Fitting a helical minibinder to a DUF4912 protein

An exposed patch of beta strands poses a chemical problem when its aromatic and aliphatic side chains sit among charged ones: a binder has to cover the greasy parts without leaving a buried polar group unpartnered. The site on this DUF4912 domain-containing protein from Cyanophyceae was such a mixture, and the binder was a 70-residue design with two helices. Nothing was assayed, so all structures and effects on binding here are model predictions.

Target sequence: MADVDQELPPLPNGYGQSQIFLLPRDPNWAYAYWDIPNEHKEHLRHQGGKHLLLRVYDVTAIDLDTQPPLSVQEYECDEMAREWHISIPMSDRDYIAELGYLTVDGRWLILVRSNHIHIPPVYPTDWENYQFINIPWDEDLRGKTFFRL

Starting binder: SGERERERRRRRRRLIRIIGFAMYRVLHLIPLMINSDDPEEIKYLIEEIKIIIEFIKFLLKRLEYEEKNQ

Computed backbone of the complex, before any changes:
């Protein structure tokens, strides 16, 4: 029987409680936010999952379901992490993220895959110098407030 | 119970701040869309706004659940 802790979202969340969003910010950065029930993590850990990893794939002009990504960035995340600021090596490309566990024998056990995004090219415009938000994007913002409005 | 309550308040505040960031991002994108003459740029901006709206809706559902659980 499900209890209250397992039903954080409304009833449909019983199927898709694990979710990760990937958002473009600018040509050099993306942002990921995820929500994974502990039971899903425990299930994969029982299958041999040891290291919680965020993988970011360059999927420009490919179908990740049938083709390998053009590149992979991999970040080891703390078990309690719920977000990540992703440094983007190449702008004007498409990305998908996956959160999952790597086993000791090298299997990739997927918790969840993100939406597809396009990172824009570098924009040489006056609006790049916004005065509304001054957030140092090169900081580790895990567990920190990242708005200064 | 004191520690659990403090942690829940921190989670609520964090969710609200992330929602605020996401809303501010939408407000930033609207002028870009209004001032753009490039159909491809407009297309990307529309898709980004759609993703942000889905994210805000997700966070609002989570916040609603957190309030109901207390």
């Amino acid at each position: 029987m499900a209890d209250v802790d397992q039903e954080l979202p409304p009833l449909p969340n019983g199927y898709g409680q694990s979710q990760i969003f990937l958002l473009p910010r600018d040509p050099n950065w993306a942002y990921a936010y995820w929500d994974i029930p502990n039971e899903h993590k425990e299930h994969l850990r029982h299958q041999g999952g040891k290291h919680l990893l965020l993988r970011v794939y360059d999927v420009t002009a490919i179908d990740l379901d049938t083709q390998p990504p053009l590149s992979v960035q991999e970040y080891e995340c703390d078990e309690m992490a719920r977000e990540w600021h992703i440094s983007i090596p190449m702008s004007d490309r498409d990305y998908i993220a996956e959160l999952g566990y790597l086993t000791v024998d090298g299997r990739w056990l997927i918790l969840v895959r993100s939406n597809h995004i396009h990172i824009p090219p570098v924009y040489p415009t006056d609006w790049e110098n916004y005065q509304f938000i001054n957030i140092p994007w090169d900081e580790d913002l895990r567990g920190k407030t990242f708005f200064r409005l | 119970s004191g520690e659990r309550e403090r942690e829940r308040r921190r989670r609520r505040r964090r969710l609200i701040r992330i929602i605020g960031f996401a809303m501010y991002r939408v407000l930033h994108l609207i002028p870009l869309m209004i001032n753009s003459d490039d159909p491809e740029e407009i297309k990307y901006l529309i898709e980004e706004i759609k993703i942000i709206i889905e994210f805000i809706k997700f966070l609002l559902k989570r916040l609603e659940y957190e309030e109901k659980n207390q």

Mutations always refer to the binder, and target residues are labelled as such. Each round was compared with the working design, meaning the best sequence up to that point.

Round 1 tried F58P and Y65F, and the model said they greatly weakened the interface. In helix 2, F58 had rested against target Q19, F21, Y33 and D35, while Y65 had no regular partner. The variant could not be placed reliably. Proline removes both the ring and a backbone hydrogen bond donor, making it the likelier culprit, though it was not tested alone.

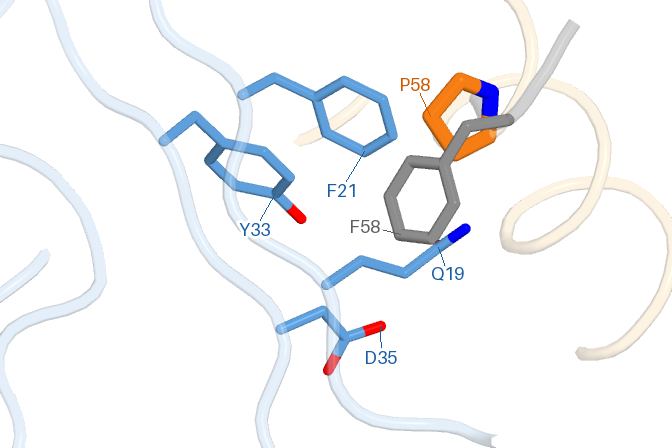
F58P beside target Q19, F21, Y33 and D35, with the old side chain gray, the new one orange and target residues blue. In every panel, a dashed line is a polar contact in that particular model; the text follows the consensus of the predictions, so the two can differ.

In round 2, the E48P and Y65H variant was compared with the working design, and its predicted binding was judged worse. E48 had lain against target P24, and afterward no dependable binding mode emerged. Proline may have distorted helix 2 where it met the target, although H65 could have contributed.

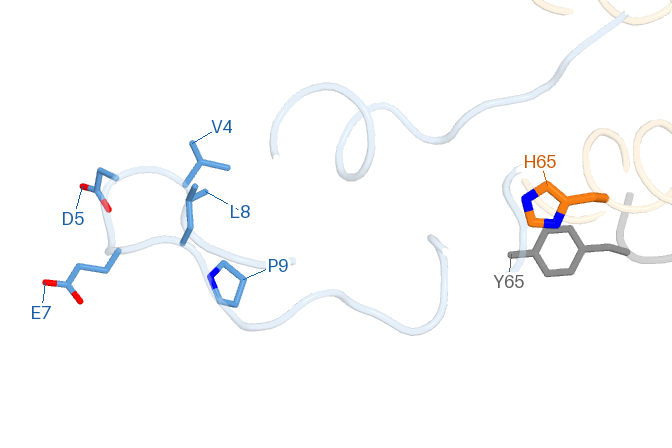
Y65H with target V4, D5, E7, L8 and P9.

Round 3's variant, with G20P, Y24E and P39E, showed about the same predicted binding. None of the original residues had a consistent target contact. The binder shifted and E24, in helix 1, met target I135, while P20 and E39 stayed unengaged. The contacts did not explain why this helical proline was tolerated. The starting sequence remained the working design.

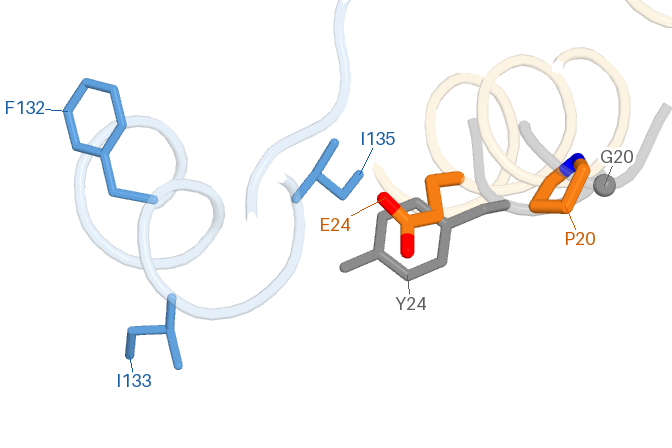
Y24E and G20P with target F132, I133 and I135.

Once F21L, I51L and F55W were in the sequence in round 4, predicted affinity was lower. Binder F21 had touched target W137, I51 had touched target N115, and F55 had nestled among target F21, L23, Y31 and Y33. The model could no longer settle on a complex. Tryptophan may have been too bulky for that cluster, or leucine a poor substitute for a ring, but the effects could not be separated.

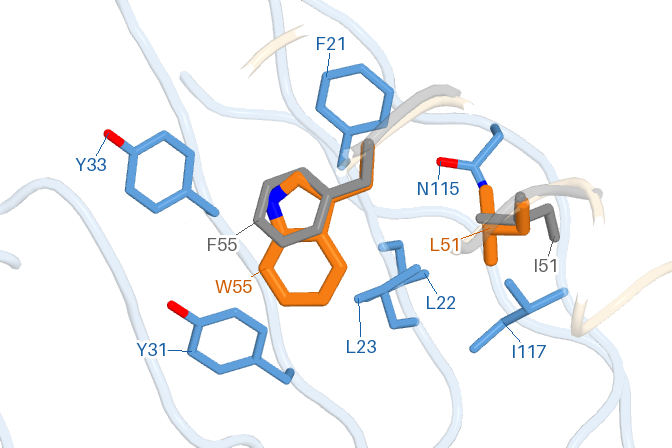
F55W and I51L laid onto the earlier design's pose, with target F21, L23, Y31, Y33 and N115.

In round 5, R14W with F21L was predicted to be unfavorable for binding. These helix 1 mutations removed the arginine that formed a salt bridge with target E83 and the ring that met target W137, and the placement became uncertain. F21L had now appeared in two losing variants, which was suggestive but did not isolate it.

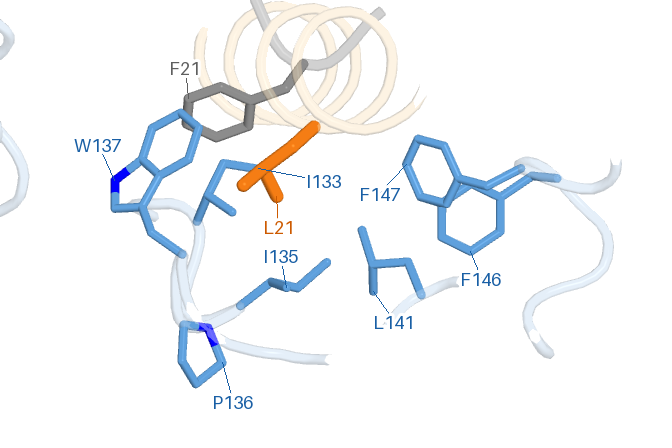
F21L with target I133, I135, P136 and W137.

Round 6 tried I52Y, and the model said it strengthened the interface. The isoleucine, in helix 2, had only grazed target L23. With the binder slightly or more substantially repositioned, tyrosine packed against that leucine and hydrogen-bonded to the backbone of target P24. Its longer reach and polar tip plausibly suited a spot where a greasy side chain adjoined available backbone. I52Y entered the working design.

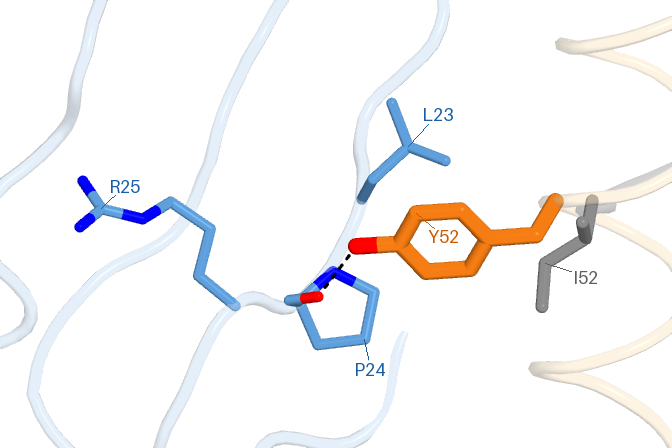
I52Y with target L23, P24 and R25.

Round 7 set F58R and E66N against the new working design, and predicted binding was judged far worse. F58 had covered target F21, Y33 and D35. R58 still touched target F21, and gained a hydrogen bond to target Q19 and a salt bridge to target D35, but left target Y33. N66 gave up both E66's packing with target L8 and its proximity to the like charge of target D5.

Meanwhile the binder moved. E54 reached target F21, but binder R25, Y44 and E48 lost their respective contacts with target R25, H118 and P24. The attractive local pairing apparently did not repay the wider losses.

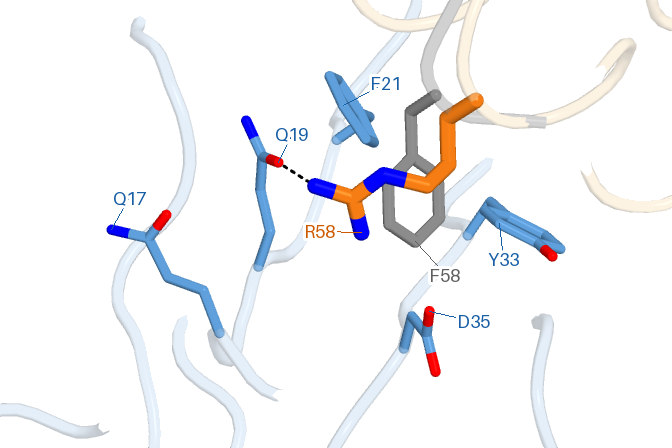
F58R with target Q17, Q19, F21, Y33 and D35.

Round 8's Y24I variant showed essentially unchanged binding in the model. Tyrosine had only brushed target Y130 and R148. In a shifted pose, isoleucine lay against target I133 and I135, and P31 met target Y130. The added contacts brought no clear advantage, so Y24 stayed.

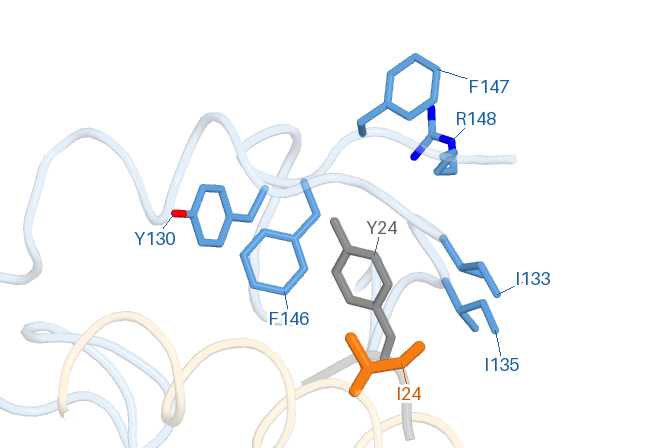
Y24I with target Y130, I133, I135 and R148.

With F58I in the sequence in round 9, expected affinity was much lower. The contacts with target F21, Y33 and D35 gave way to an unresolved complex. Since isoleucine is also hydrophobic, this single mutation suggested that the position needed the shape and reach of a flat ring.

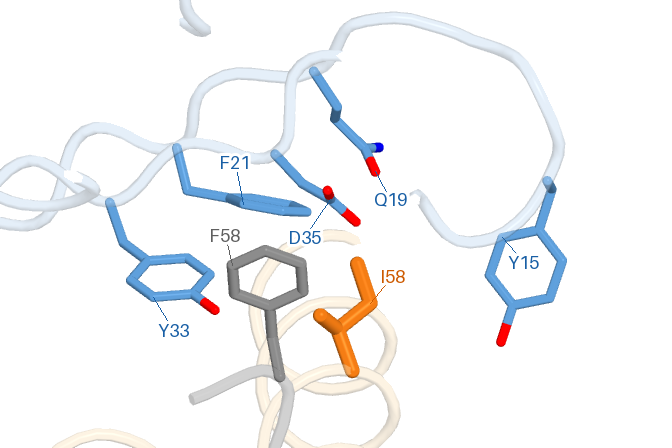
F58I with target Y15, Q19, F21, Y33 and D35.

In round 10, F58R alone was computed to be strongly unfavorable for binding. The same phenylalanine packing was removed, and this time no trustworthy arrangement replaced it. Arginine therefore caused a large predicted loss without E66N, and its salt bridge in round 7 deserved little faith.

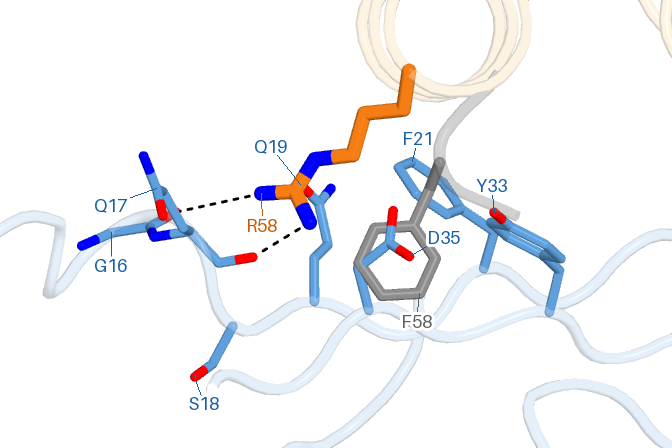
F58R with target G16, Q17, S18, Q19, F21, Y33 and D35.

Round 11 tried Y24V, and the model said it left the interface about as strong as before. Valine had no lasting partner where tyrosine had made glancing contacts. The binder moved, bringing R14 to target L141 and I51 to target I117. Position 24 seemed fairly indifferent to its side chain, and the mutation was not kept.

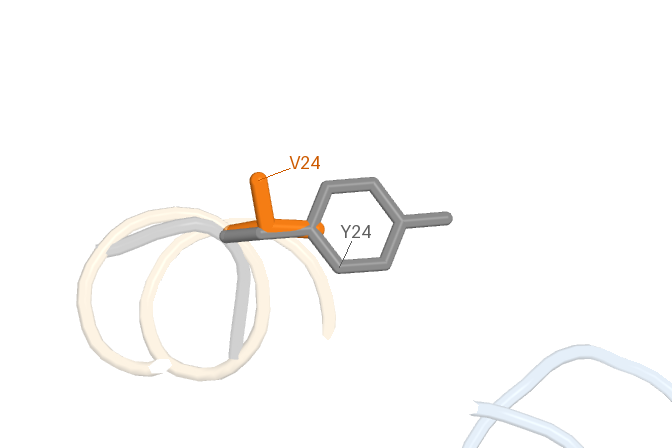
Y24V, with the old binder laid onto the new pose and no target residue near enough to draw.

In round 12, the L15R, H28K and E41M variant was weighed against the working design, and its predicted binding was judged far better. In helix 1, L15 had scarcely reached target Y33, whereas R15 hydrogen-bonded to it and formed a salt bridge with target D35, despite the nearby positive charge of target R82. Position 28 traded target D126 for target I133. In helix 2, the previously unengaged position 41 now laid methionine against target D126 and W127, where an uncharged, flexible chain probably fitted better than an acid.

As the pose adjusted, R11 came against the like-charged target R82 and binder F21 reached target P136, while F58 left target D35 and Y65 left target L11. All three mutations were carried forward, with their individual shares unknown.

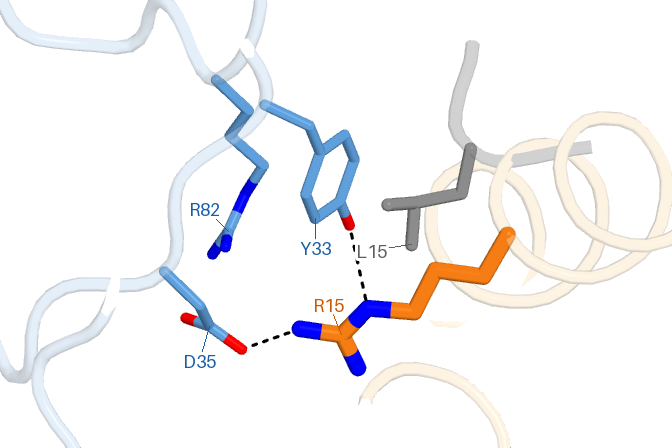
L15R with target Y33, D35 and R82.

Round 13's D38S and I51L variant showed better predicted binding. D38, in the loop, had sat near target D126, and serine only skimmed that residue, presumably relieving repulsion between acids. I51 had made faint contacts with target L22, L23 and N115 through I117, while leucine settled against target L23. Both mutations were kept. I51L had also been in round 4's losing combination, a reminder that a group's result need not describe each member.

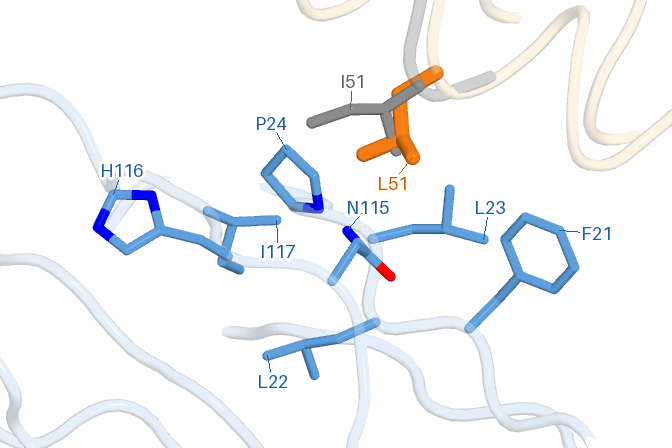
I51L with target L22, L23, N115, H116 and I117.

Once R15W, S36D and R62A were introduced in round 14, modelled affinity was far lower. R15 and R62 had each formed a salt bridge with target D35, and had hydrogen-bonded to target Y33 and the target Q17 backbone, respectively. W15 merely grazed target Y33, A62 had no partner, and loop position 36 lost its light touch on target D126.

The displaced binder brought K28 and L32 to target W127 and packed Y52 against target P24, but R11 lost its packing with target R82 and binder R25 left target Y130 and I135. Removing both arginines from target D35 was a plausible cause, though not an isolated one.

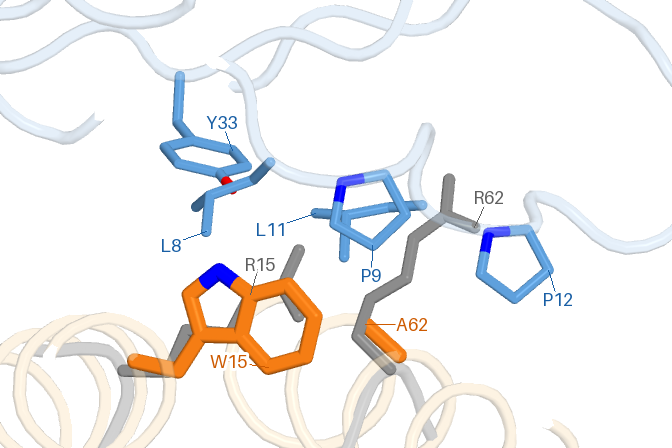
R15W and R62A, with the old binder laid onto the new pose, beside target L8, P9, L11, P12 and Y33.

In round 15, R25H, L51Y and F58L together were predicted to be highly unfavorable for binding. Binder R25 had hydrogen-bonded to target Y130 and the backbone of target R25, L51 had met target L23, and F58 had covered target Q19, F21 and Y33. No convincing complex remained. Histidine's shorter reach or tyrosine's bulk could have hurt, and the result also matched the other losses of the ring at 58.

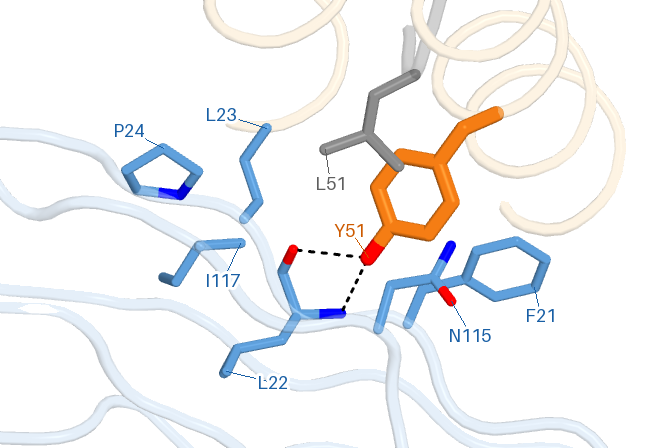
L51Y with target F21, L22, L23, P24, N115 and I117.

Round 16 tried I30T and P31A, and the model said the interface held about as well as before. Neither helix 1 position engaged the target consistently, before or after. Elsewhere, binder R25 gained target I133, while binder F21 left target I135 and L29 left target Y130. The mutations were not adopted.

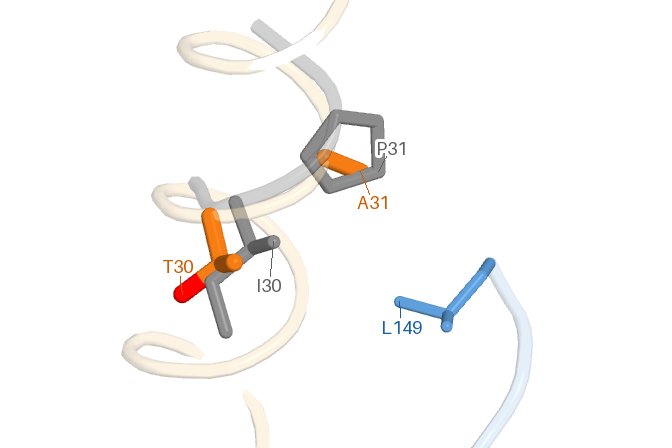
P31A and I30T, with the old binder laid onto the new pose, near target L149.

The best design overall came from round 13 and carried L15R, H28K, D38S, E41M, I51L and I52Y. Its predicted binding was far better than that of the starting sequence, and its interface was modelled with confidence.

Final binder: SGERERERRRRRRRRIRIIGFAMYRVLKLIPLMINSDSPEMIKYLIEEIKLYIEFIKFLLKRLEYEEKNQ

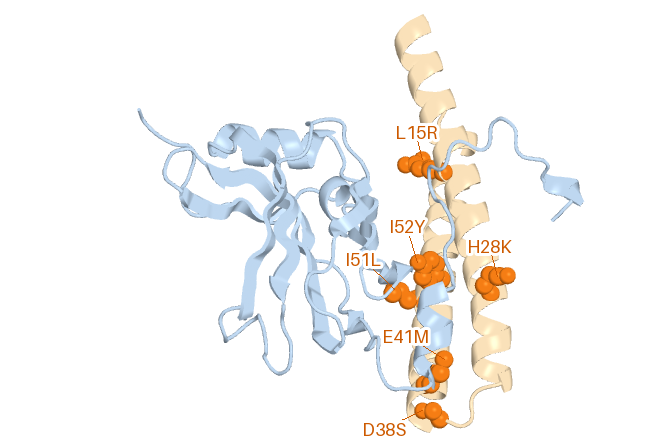
The whole final complex, with the target pale blue, the binder pale orange and side chains that differ from the start as orange spheres.

The predictions favored an aromatic face on helix 2, with F55 and F58 over target F21 and Y33, flanked by L51 and L59, and with Y52 reaching target L23 and the target P24 backbone. Phenylalanine at 58 and tyrosine at 52 had the firmest support, because single mutations tested them. Further packing came from binder I18 and F21 at target W137, M41 at target W127, and L29, L32, Y44, L45 and E48 around target Y130, though several of these were never varied.

Around that core, the favored design used long, positive side chains with specific partners: R15 and R62 at target D35, R14 at target E83, and binder R25 donating hydrogen bonds to target backbone and Y130. It also placed neutral residues at 38 and 41, near target D126. These preferences rested on combined mutations, so they were less certain. Positions 24, 30 and 31 tolerated the changes tried. The predictions argued against replacing the ring at 58, putting proline at contact positions in helix 2, or exchanging the partnered arginines for residues unable to make the same bonds.